Reading a series of minibinder mutations

The target is aminodeoxychorismate synthase component I from Ignatzschineria.

Target sequence: MKFLDQSSAIALMNQLGSERTPFLFIASFDTTKNIVVPLDEIDPLKIAYDFHGQYDNIADFKETYRFNNGHDYQNIVPIWQIMPPSFSNYQHAFSPLMAALKAKESHLANLTFPTSVKCNLTLPEIFARTTAKYRIFLKDHFCSFSPETFVTIHDGVIATYPMKGTINAALPDAEKQLLENPKELDEHETVAEEAVRDIALVAENAHIRQFRYVDRVERGDGAILQTSSIIEGTLPANFHEQIGDILYRLLPAGSITGSPKQATTEILKQLETYDRGFYSGVAGIYDGQNLDSAVLIRYLEKERRTNLSAAIRAETAEKKPAVSLMQDQEILFHYTFKSGGGITAMSQAESEYDELIEKIYLPIS

Starting minibinder: SLAAQINYMLRIIGDLRSQLDTSQEDLRNIAEAPDADSPEGKAESAEEKALEAALKSEIGVLKTLLALLQEEYRASQ

A model of the two together, with the target as the first chain:
């Protein structure tokens, strides 16, 4: 897979937009690695996607994968082993971030970590078996199972949907507790106003169309309530020929950095000792008229080295029969799961660490 | 069961072939990079040489593992 630099990606997106040619794009967090591909040129084994059933190549991906591999992976019982960062390693980044937050150098920061994981499924098999609002697969790089929209464009209106604030739906008067919490209100207002400033960079009449509406989100072990806002702006009529400029002006996504965006990004660069890569980047579909896009979170990355357990490599090097290595579902592939959480001056290290760990799962149903 | 073990072997061979193809493509893309004679090109050339060496090492390991697994698969037939 050959990546474009930012200027080349923008130029190609603008050209395809001027032609009303449908395309997929993927941008890394730092925008140094980009993919822009007309939809009719996508090889489904290299790039697969499912944008809440509206834009997908899932049937083509599954058909081509089965033809080339000749196997049914649906019956494999998943093994999922995580080796999360220690709490001590978490505190090493959390403590200086907290100092910066209390000094008001930032108001909200999305602090992120890599977690080593092992799984008995290949990356395309994981992609095939997961569900999410947005799914994207890049061959030998990553899968993302994102719940979060970056921006949409419908009939010249650009929109974003910042989410801040959740509560266990089973709590007594859960919606009232969530909506009437002054801390949650203040934090949500901050995020919403930052989103308005972001949209104003590319659109006229940037405003909050709907503030702090409640959604119920079902999970395997129960439901949560969460609050979101709708921020909208009006794009110029000729936005199609500027689509690359518009989208890249909004990067990085505010939800995965914090507020203020620039100051917080600089703080995170000093505290995060790993490369986010495509994690916290974006992927989207322009259909010739409209656009939908996701933030690349809930993110599983393939290790560039051999993606086999140390046990397999050791036994293969000793010329043991491969059949003896292939005990039922003991073969594990190595991945990195990248995840984070929003940190404020009121955050507690232990509860934020526990929340980070809770996000490290595969949404297989 | 033996059928389940053969299925896992075929899945691993498929994954290694896929990764080998990607790593070979990445190596070819480095060979098509711009001239390295400028100051910016020299810094990029040092990074490109490190990436090239890592890709060549990875390709060598993948070829070895694939050959071993393919031989064992054929012997199991």
């Amino acid at each position: 897979m050959k990546f474009l630099d930012q200027s080349s990606a923008i130029a190609l997106m603008n050209q395809l937009g001027s032609e009303r040619t449908p395309f997929l794009f993927i941008a890394s967090f730092d925008t140094t690695k980009n993919i822009v591909v007309p939809l009719d040129e996508i090889d489904p084994l290299k790039i697969a996607y499912d944008f809440h059933g509206q834009y997908d190549n899932i049937a083509d991906f599954k058909e081509t994968y089965r033809f080339n591999n000749g196997h049914d992976y649906q019956n494999i019982v998943p093994i999922w082993q995580i080796m999360p960062p220690s709490f001590s390693n978490y505190q090493h980044a959390f403590s200086p971030l907290m100092a910066a937050l209390k000094a008001k150098e930032s108001h909200l920061a999305n602090l992120t970590f890599p977690t080593s994981v092992k799984c008995n499924l290949t990356l395309p098999e994981i992609f095939a078996r997961t569900t999410a609002k947005y799914r994207i697969f890049l061959k030998d790089h990553f899968c993302s199972f994102s719940p979060e929209t970056f921006v949409t464009i419908h009939d010249g209106v650009i929109a974003t949907y910042p989410m801040k604030g959740t509560i266990n739906a089973a709590l007594p008067d859960a919606e009232k507790q969530l909506l009437e919490n002054p801390k949650e209100l203040d934090e949500h207002e901050t995020v919403a106003e930052e989103a308005v400033r972001d949209i104003a960079l590319v659109a006229e009449n940037a405003h909050i169309r709907q503030f702090r509406y409640v959604d119920r989100v079902e999970r395997g072990d129960g439901a949560i309530l969460q609050t979101s806002s709708i921020i909208e702006g009006t794009l110029p009529a000729n936005f199609h020929e500027q689509i690359g400029d518009i989208l890249y002006r909004l990067l990085p996504a505010g939800s995965i950095t914090g507020s203020p965006k620039q100051a917080t990004t600089e703080i995170l660069k000093q505290l995060e000792t790993y490369d986010r890569g495509f994690y916290s980047g974006v992927a989207g579909i322009y259909d010739g008229q409209n656009l939908d896009s996701a933030v690349l979170i809930r993110y599983l990355e393939k290790e560039r080295r051999t993606n086999l357990s140390a046990a397999i490599r050791a036994e293969t090097a000793e010329k043991k029969p491969a059949v003896s290595l292939m005990q039922d579902q003991e073969i594990l592939f190595h991945y990195t799961f990248k995840s984070g959480g929003g940190i404020t001056a009121m955050s507690q290290a232990e509860s934020e660490y526990d929340e980070l760990i809770e996000k490290i799962y595969l949404p297989i149903s | 069961s033996l059928a389940a073990q053969i299925n896992y072997m075929l899945r691993i061979i498929g994954d290694l072939r896929s990764q080998l193809d990607t790593s070979q493509e990445d190596l070819r893309n480095i060979a098509e990079a711009p001239d390295a004679d400028s100051p910016e090109g020299k810094a990029e050339s040092a990074e490109e040489k490190a990436l090239e060496a890592a890709l060549k090492s990875e390709i060598g390991v993948l070829k070895t593992l694939l050959a071993l697994l393919q031989e064992e698969y054929r012997a199991s037939q």

Every structure and outcome described here is a model's prediction, and none comes from an experiment.

Trial 1. Problem: The starting design is our first template, the running best against which a variant is judged. Binder N7 only grazes target H71, while S18, also on helix 1, hydrogen-bonds to target D140. What do N7Y and S18K do together? Solution: The variant ranks lower, and the template stays. No reliable pose emerges. Losing the serine's hydrogen bond may matter, but the effects of the two larger side chains cannot be separated.

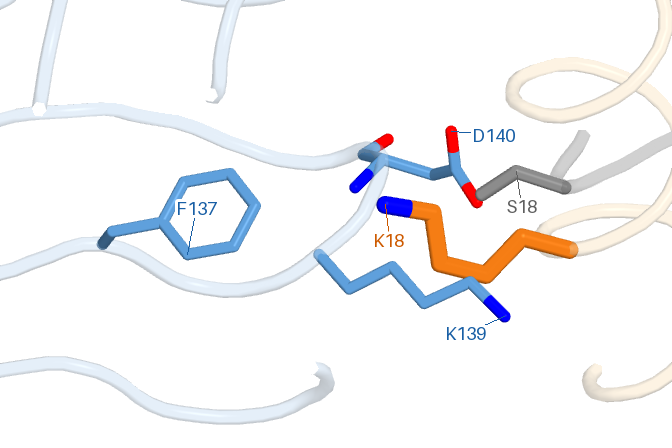
S18K near target F137, K139 and D140, with the variant laid onto the template's pose and the old side chain in gray, the new one in orange and target residues in blue. Dashes in these pictures mark polar contacts in a single prediction; only those that persist from model to model count as bonds in the text.

Trial 2. Problem: Binder Y8, on helix 1, rests against target M326 and I331. How does Y8M fare? Solution: It is predicted to bind far more tightly and becomes the template. M8 touches the same residues, and binder Q19 gains a hydrogen bond to target K302. A flexible, unbranched chain probably settles against this nonpolar patch more easily than a rigid ring.

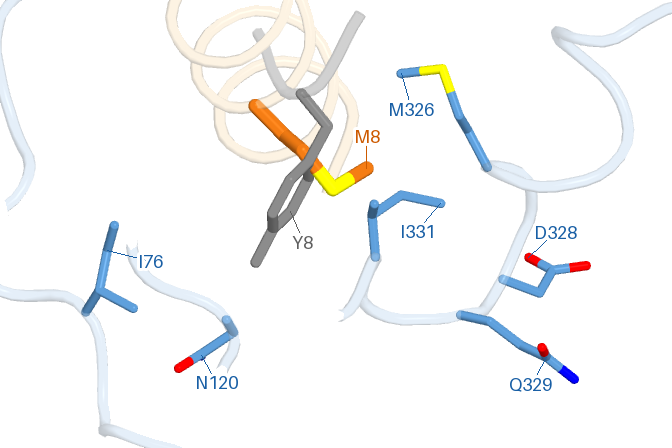
Y8M among target I76, N120, M326, Q329 and I331.

Trial 3. Problem: Binder M8 now lies against target M326 and I331. What happens with M8I, another nonpolar residue of similar size? Solution: This variant scores below the template, so M8 stays. Isoleucine reaches the same partners, but the bond from binder Q19 to target K302 disappears. Branching close to the backbone may make for a less comfortable fit.

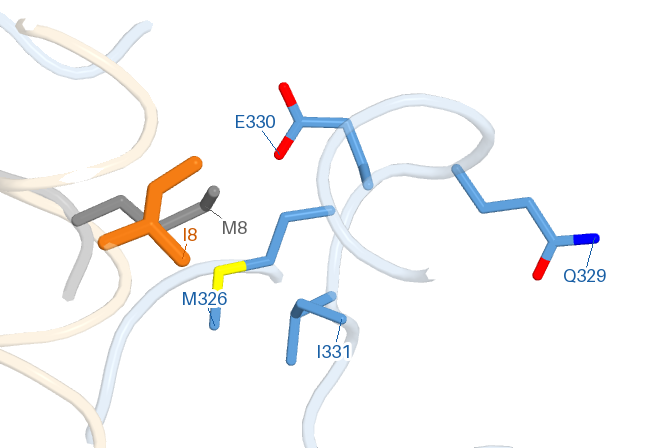
M8I beside target M326, Q329, E330 and I331.

Trial 4. Problem: On helix 1, binder R11 lies along target I76 and E125, forms a salt bridge with E125 and hydrogen-bonds to the backbone of target N120. What should we expect from R11L? Solution: The result is a much poorer predicted binder, and R11 is kept. The variant cannot be placed with confidence. Leucine offers nonpolar surface but neither a charge nor a side-chain hydrogen bond donor, which likely explains the drop.

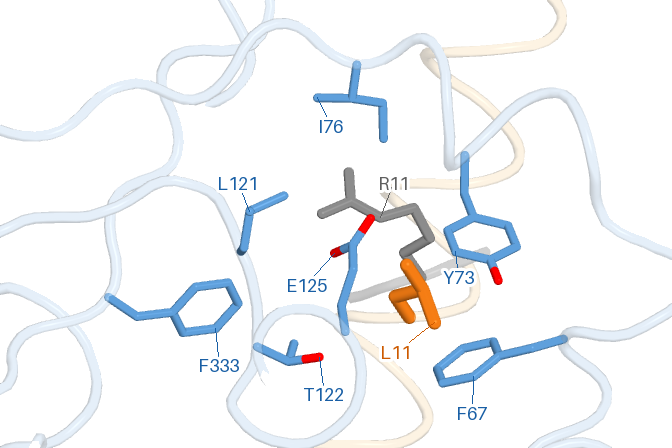
R11L with target Y73, I76, T122, E125 and F333.

Trial 5. Problem: Return to binder M8 and its neighbours, target M326 and I331. How does M8H, with its polar ring, compare? Solution: It ranks lower and is set aside. Histidine touches target Q329 and I331 but leaves M326, and binder Q19 loses its packing against target R304. As with tyrosine, a rigid ring may adapt poorly here.

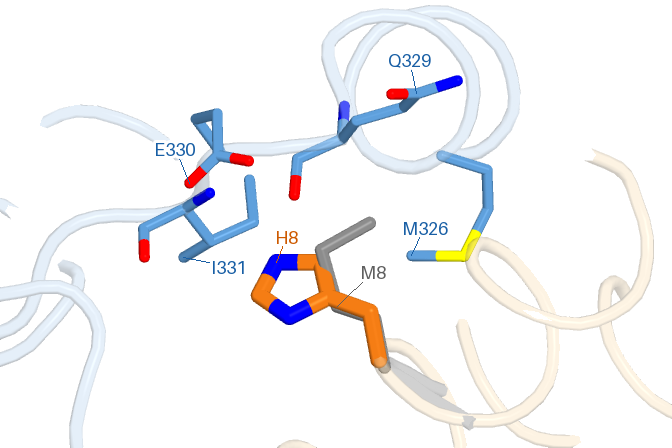
M8H beside target M326, Q329, E330 and I331.

Trial 6. Problem: Binder M8 contacts target M326 and I331, and L16, further along helix 1, contacts target L308. What comes of M8Q with L16M? Solution: The pair ranks about level with the template, which is retained. Q8 merely brushes target M326, Q329, E330 and I331, M16 still meets L308, and binder R11 loses its packing against target E125. Glutamine is unbranched like methionine, so shape may count for more than greasiness at position 8, although the mutations could be offsetting each other.

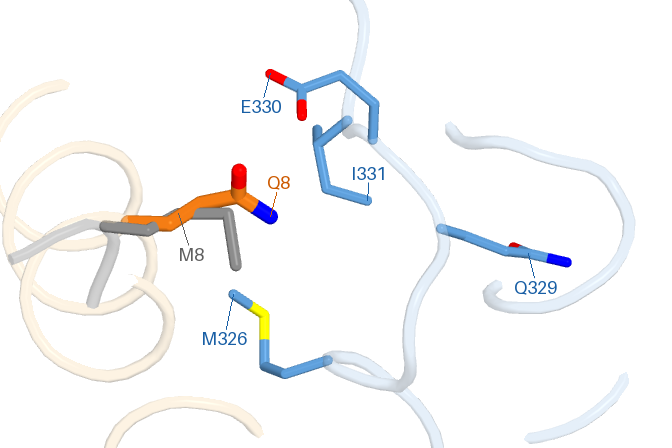
M8Q with target M326, Q329, E330 and I331.

Trial 7. Problem: Binder Q19, on helix 1, hydrogen-bonds to target K302 and to the backbone of R304, and also leans on R304. Binder E72, on helix 2, touches target V323. Where do Q19H and E72A leave the design? Solution: It is predicted to bind more weakly, and neither mutation is kept. H19 holds the R304 contact without the hydrogen bonds, and A72 meets target A322. Binder S23 and E58 lose their polar links to R304, though binder Q5 gains a bond to the backbone of target M326. A disturbed network around R304 is a plausible cause, but either mutation could be responsible.

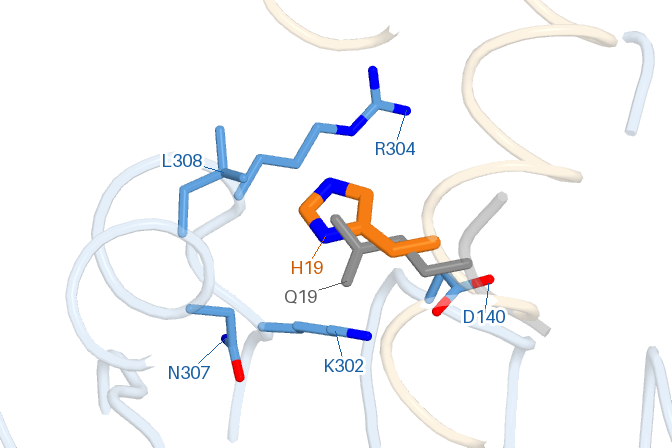
Q19H among target D140, K302, R304, N307 and L308.

Trial 8. Problem: Late in helix 1, binder S23 hydrogen-bonds to target R304, while binder D26 forms a salt bridge with R304 and bonds to the backbone of target M1. What is the effect of S23Y with D26L? Solution: The variant scores far below the template and is dropped. It has no dependable pose. Bulkier, less polar side chains probably serve the arginine badly, though we cannot apportion the loss between them.

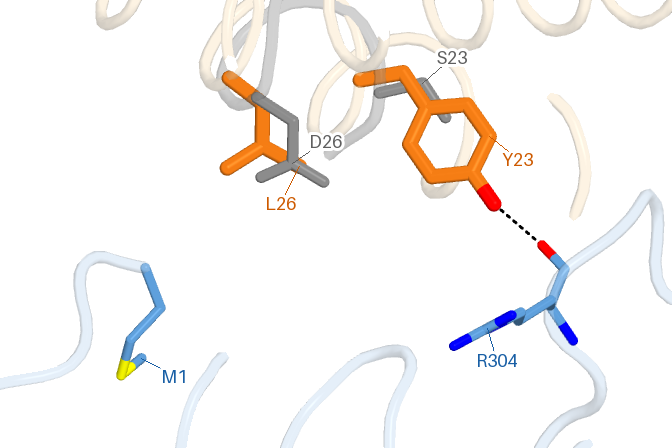
S23Y and D26L near target M1 and R304.

Trial 9. Problem: Binder T22, on helix 1, sits against target D140 and hydrogen-bonds to it. Binder L69, on helix 2, scarcely reaches target M326. How do T22N and L69V fare? Solution: Together they rank far lower, leaving the template unchanged. The pose is too uncertain to read. T22 has the more definite contact to lose and is the likelier cause, but this pair alone cannot establish that.

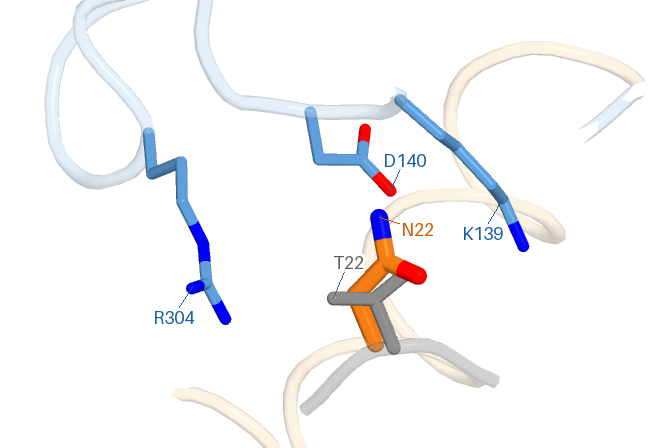
T22N near target K139, D140 and R304, with the variant laid onto the template's pose.

Trial 10. Problem: Consider binder T22 alone, with its packing and hydrogen bond to target D140. What does T22Q do? Solution: Predicted binding is much weaker, so threonine stays. Again no trustworthy pose is available, but this time position 22 is isolated. Glutamine can also donate hydrogen bonds, which suggests that polarity is insufficient and that D140 is best met by a short side chain bearing a hydroxyl.

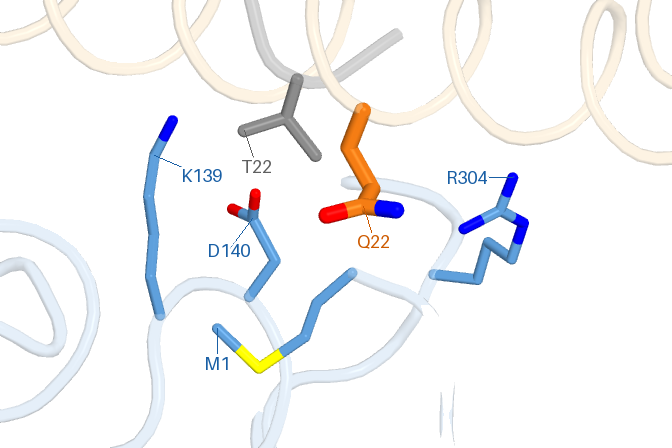
T22Q with target M1, K139, D140 and R304.

Trial 11. Problem: Binder D26 pairs with target R304 and bonds to the backbone of target M1. What follows from D26W? Solution: It makes a far poorer predicted binder and is not carried forward. Tryptophan lies against target H141, giving up the aspartate's interactions. Binder Q19 also loses its bond to target K302 and its packing against R304, and binder R11 its packing against target E125. Read alongside trial 8, this suggests that a small acidic residue suits the site better than nonpolar bulk.

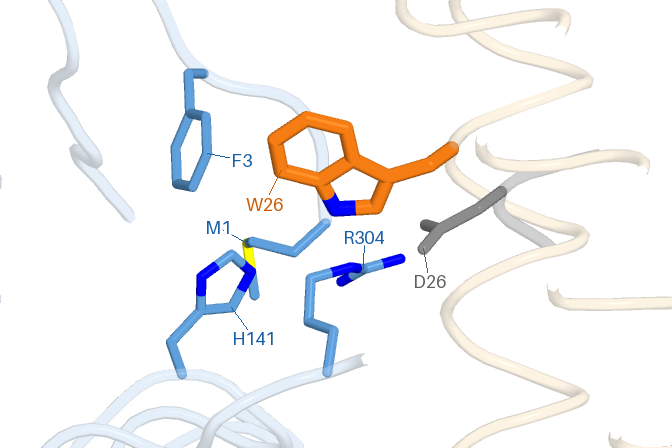
D26W among target M1, F3, H141 and R304.

Trial 12. Problem: Binder R11 engages target I76, E125 and the N120 backbone, whereas binder L51, on helix 2, only skims target R305. What about R11P with L51I? Solution: The variant ranks far below the template, and both mutations are discarded. Its placement is uncertain. Proline removes the arginine's charge and tends to disrupt a helix, so, given trial 4, R11P is the probable cause, although L51I is not tested alone.

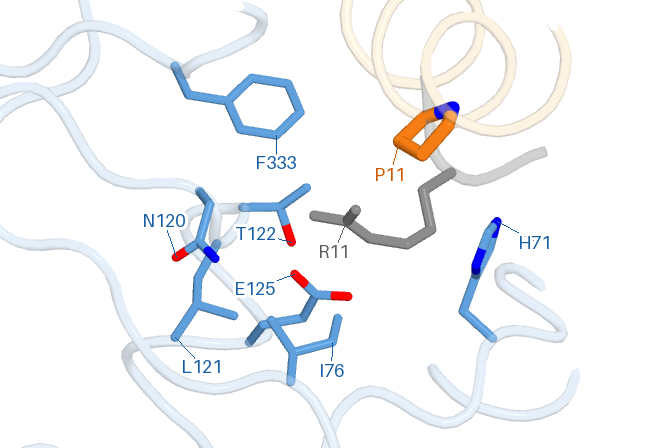
R11P with target H71, I76, N120 and E125.

Trial 13. Problem: Binder L62, on helix 2, makes no consistent contact with the target. Does L62A change anything? Solution: It scores above the template and takes its place. A62 lightly touches target L308. Binder E48 gains a salt bridge to target R304, binder D15 meets target F333, and binder Q19 exchanges its hydrogen bond to target K302 for packing. Binder R11 and L16 lose packing against target E125 and L308, respectively. The alanine's own contact does not explain the gain; perhaps removing bulk lets the helices settle differently.

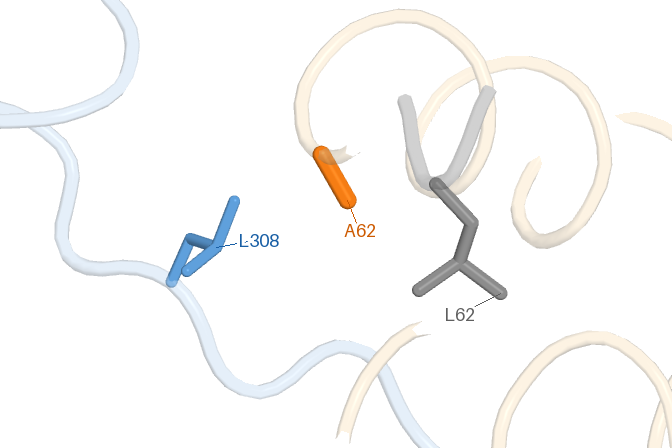
L62A near target L308, with the previous binder laid onto the new pose.

Trial 14. Problem: Binder I12, on helix 1, nestles against target I331 and F333, and binder L51 now contacts target R304. How do I12V and L51W compare with the template? Solution: The variant is a better predicted binder and becomes the template. V12 keeps the same partners, while W51 spans target R304 and R305. Binder M8 gains contact with target E330, and binder L10 and R11 with target H71. An aromatic face often lies well against arginine, and the smaller valine may ease the seating of helix 1, but neither mutation can take sole credit.

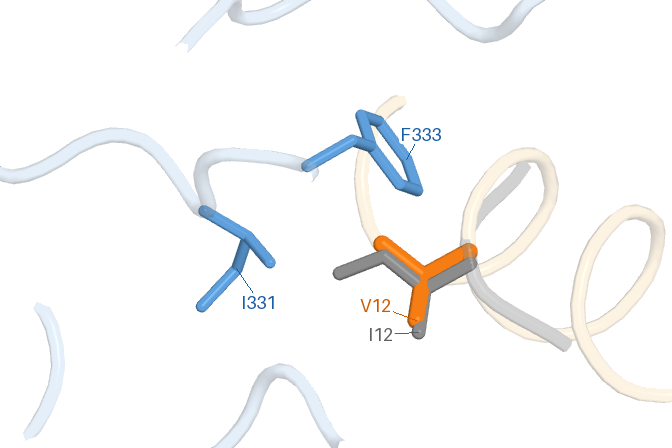
I12V beside target I331 and F333.

Trial 15. Problem: Binder M8 now rests on target E330 and I331, and binder L68, on helix 2, on target K319. What do M8F and L68Y bring? Solution: The design is predicted to bind more weakly, so the template stands. F8 contacts target N120, M326, I331 and F333, Y68 shifts to target A322 and V323, and binder E58 gains hydrogen bonding to target S309. However, binder V12 leaves I331, and binder N7 and S57 lose their bonds to the target's D72 backbone and R313, respectively. One or both rings may gain local contact at the expense of the wider fit.

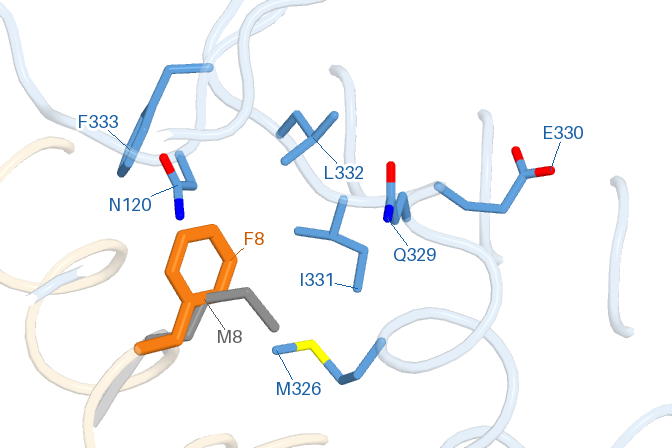
M8F among target N120, M326, E330, I331 and F333.

Trial 16. Problem: On helix 2, binder E58 lies against target T306 and L308, hydrogen-bonds to the backbones of N307 and L308, and forms a salt bridge with target R313. Where does E58W rank? Solution: It ranks far lower, and E58 remains. Tryptophan touches L308 and R313 without the polar bonds. Binder S57 loses its bond to R313, and binder V61 its packing against L308 and R313. A new salt bridge from binder E47 to target R305 apparently cannot compensate for a carboxylate that satisfies backbone and arginine together.

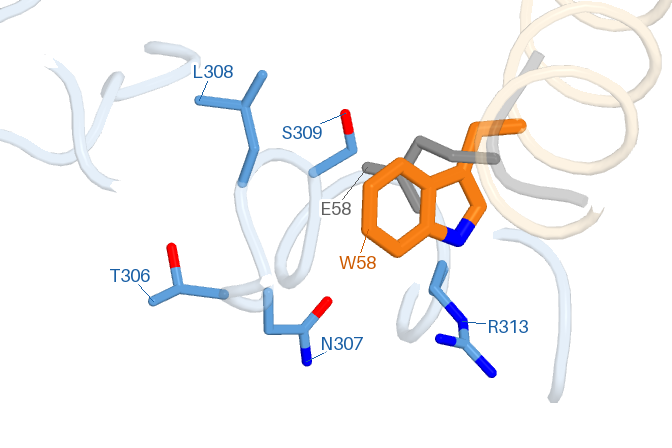
E58W with target T306, N307, L308, S309 and R313.

The best design overall comes from trial 14. It carries Y8M, I12V, L51W and L62A, ranks far higher than the start, and has a confidently predicted interface.

Final sequence: SLAAQINMMLRVIGDLRSQLDTSQEDLRNIAEAPDADSPEGKAESAEEKAWEAALKSEIGVAKTLLALLQEEYRASQ

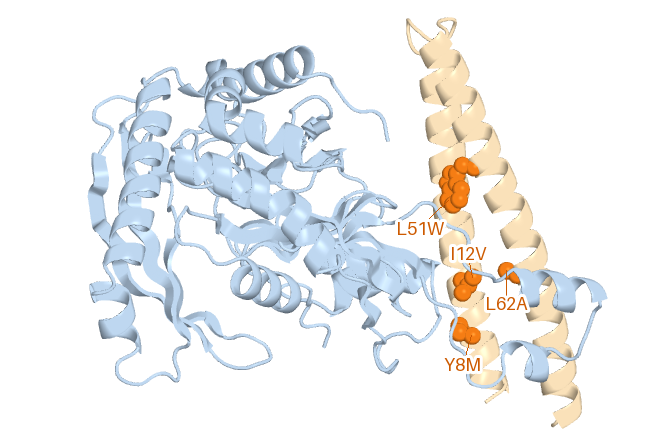
The whole final complex, with the target in pale blue, the binder in pale orange and the side chains that differ from the start as orange spheres.

What, then, does this target want from a binder? Along helix 1, the predictions favor well-matched polar side chains: arginine at 11 for target E125 and the N120 backbone, threonine at 22 for target D140, and aspartate at 26 for target R304 and the M1 backbone. Binder D15, S18 and E25 add modelled links to target K302, D140 and K46, respectively, though none is tested alone. Near target I331, the preference is for a flexible, unbranched residue such as methionine at binder position 8, with a compact nonpolar residue at 12.

On helix 2, the predictions favor glutamate at 58 for target R313 and the backbone of the neighbouring loop, and a small residue at 62. Tryptophan at 51, lying across target R304 and R305, is favored in combination with valine at 12. Binder V61, T64, L65, L68, L69 and E72 extend the modelled contact along the target from R313 to V323.

The predictions argue against rings or branching at binder position 8, against an amide in place of the hydroxyl at 22, and against trading the charges at 11, 26 or 58 for nonpolar side chains.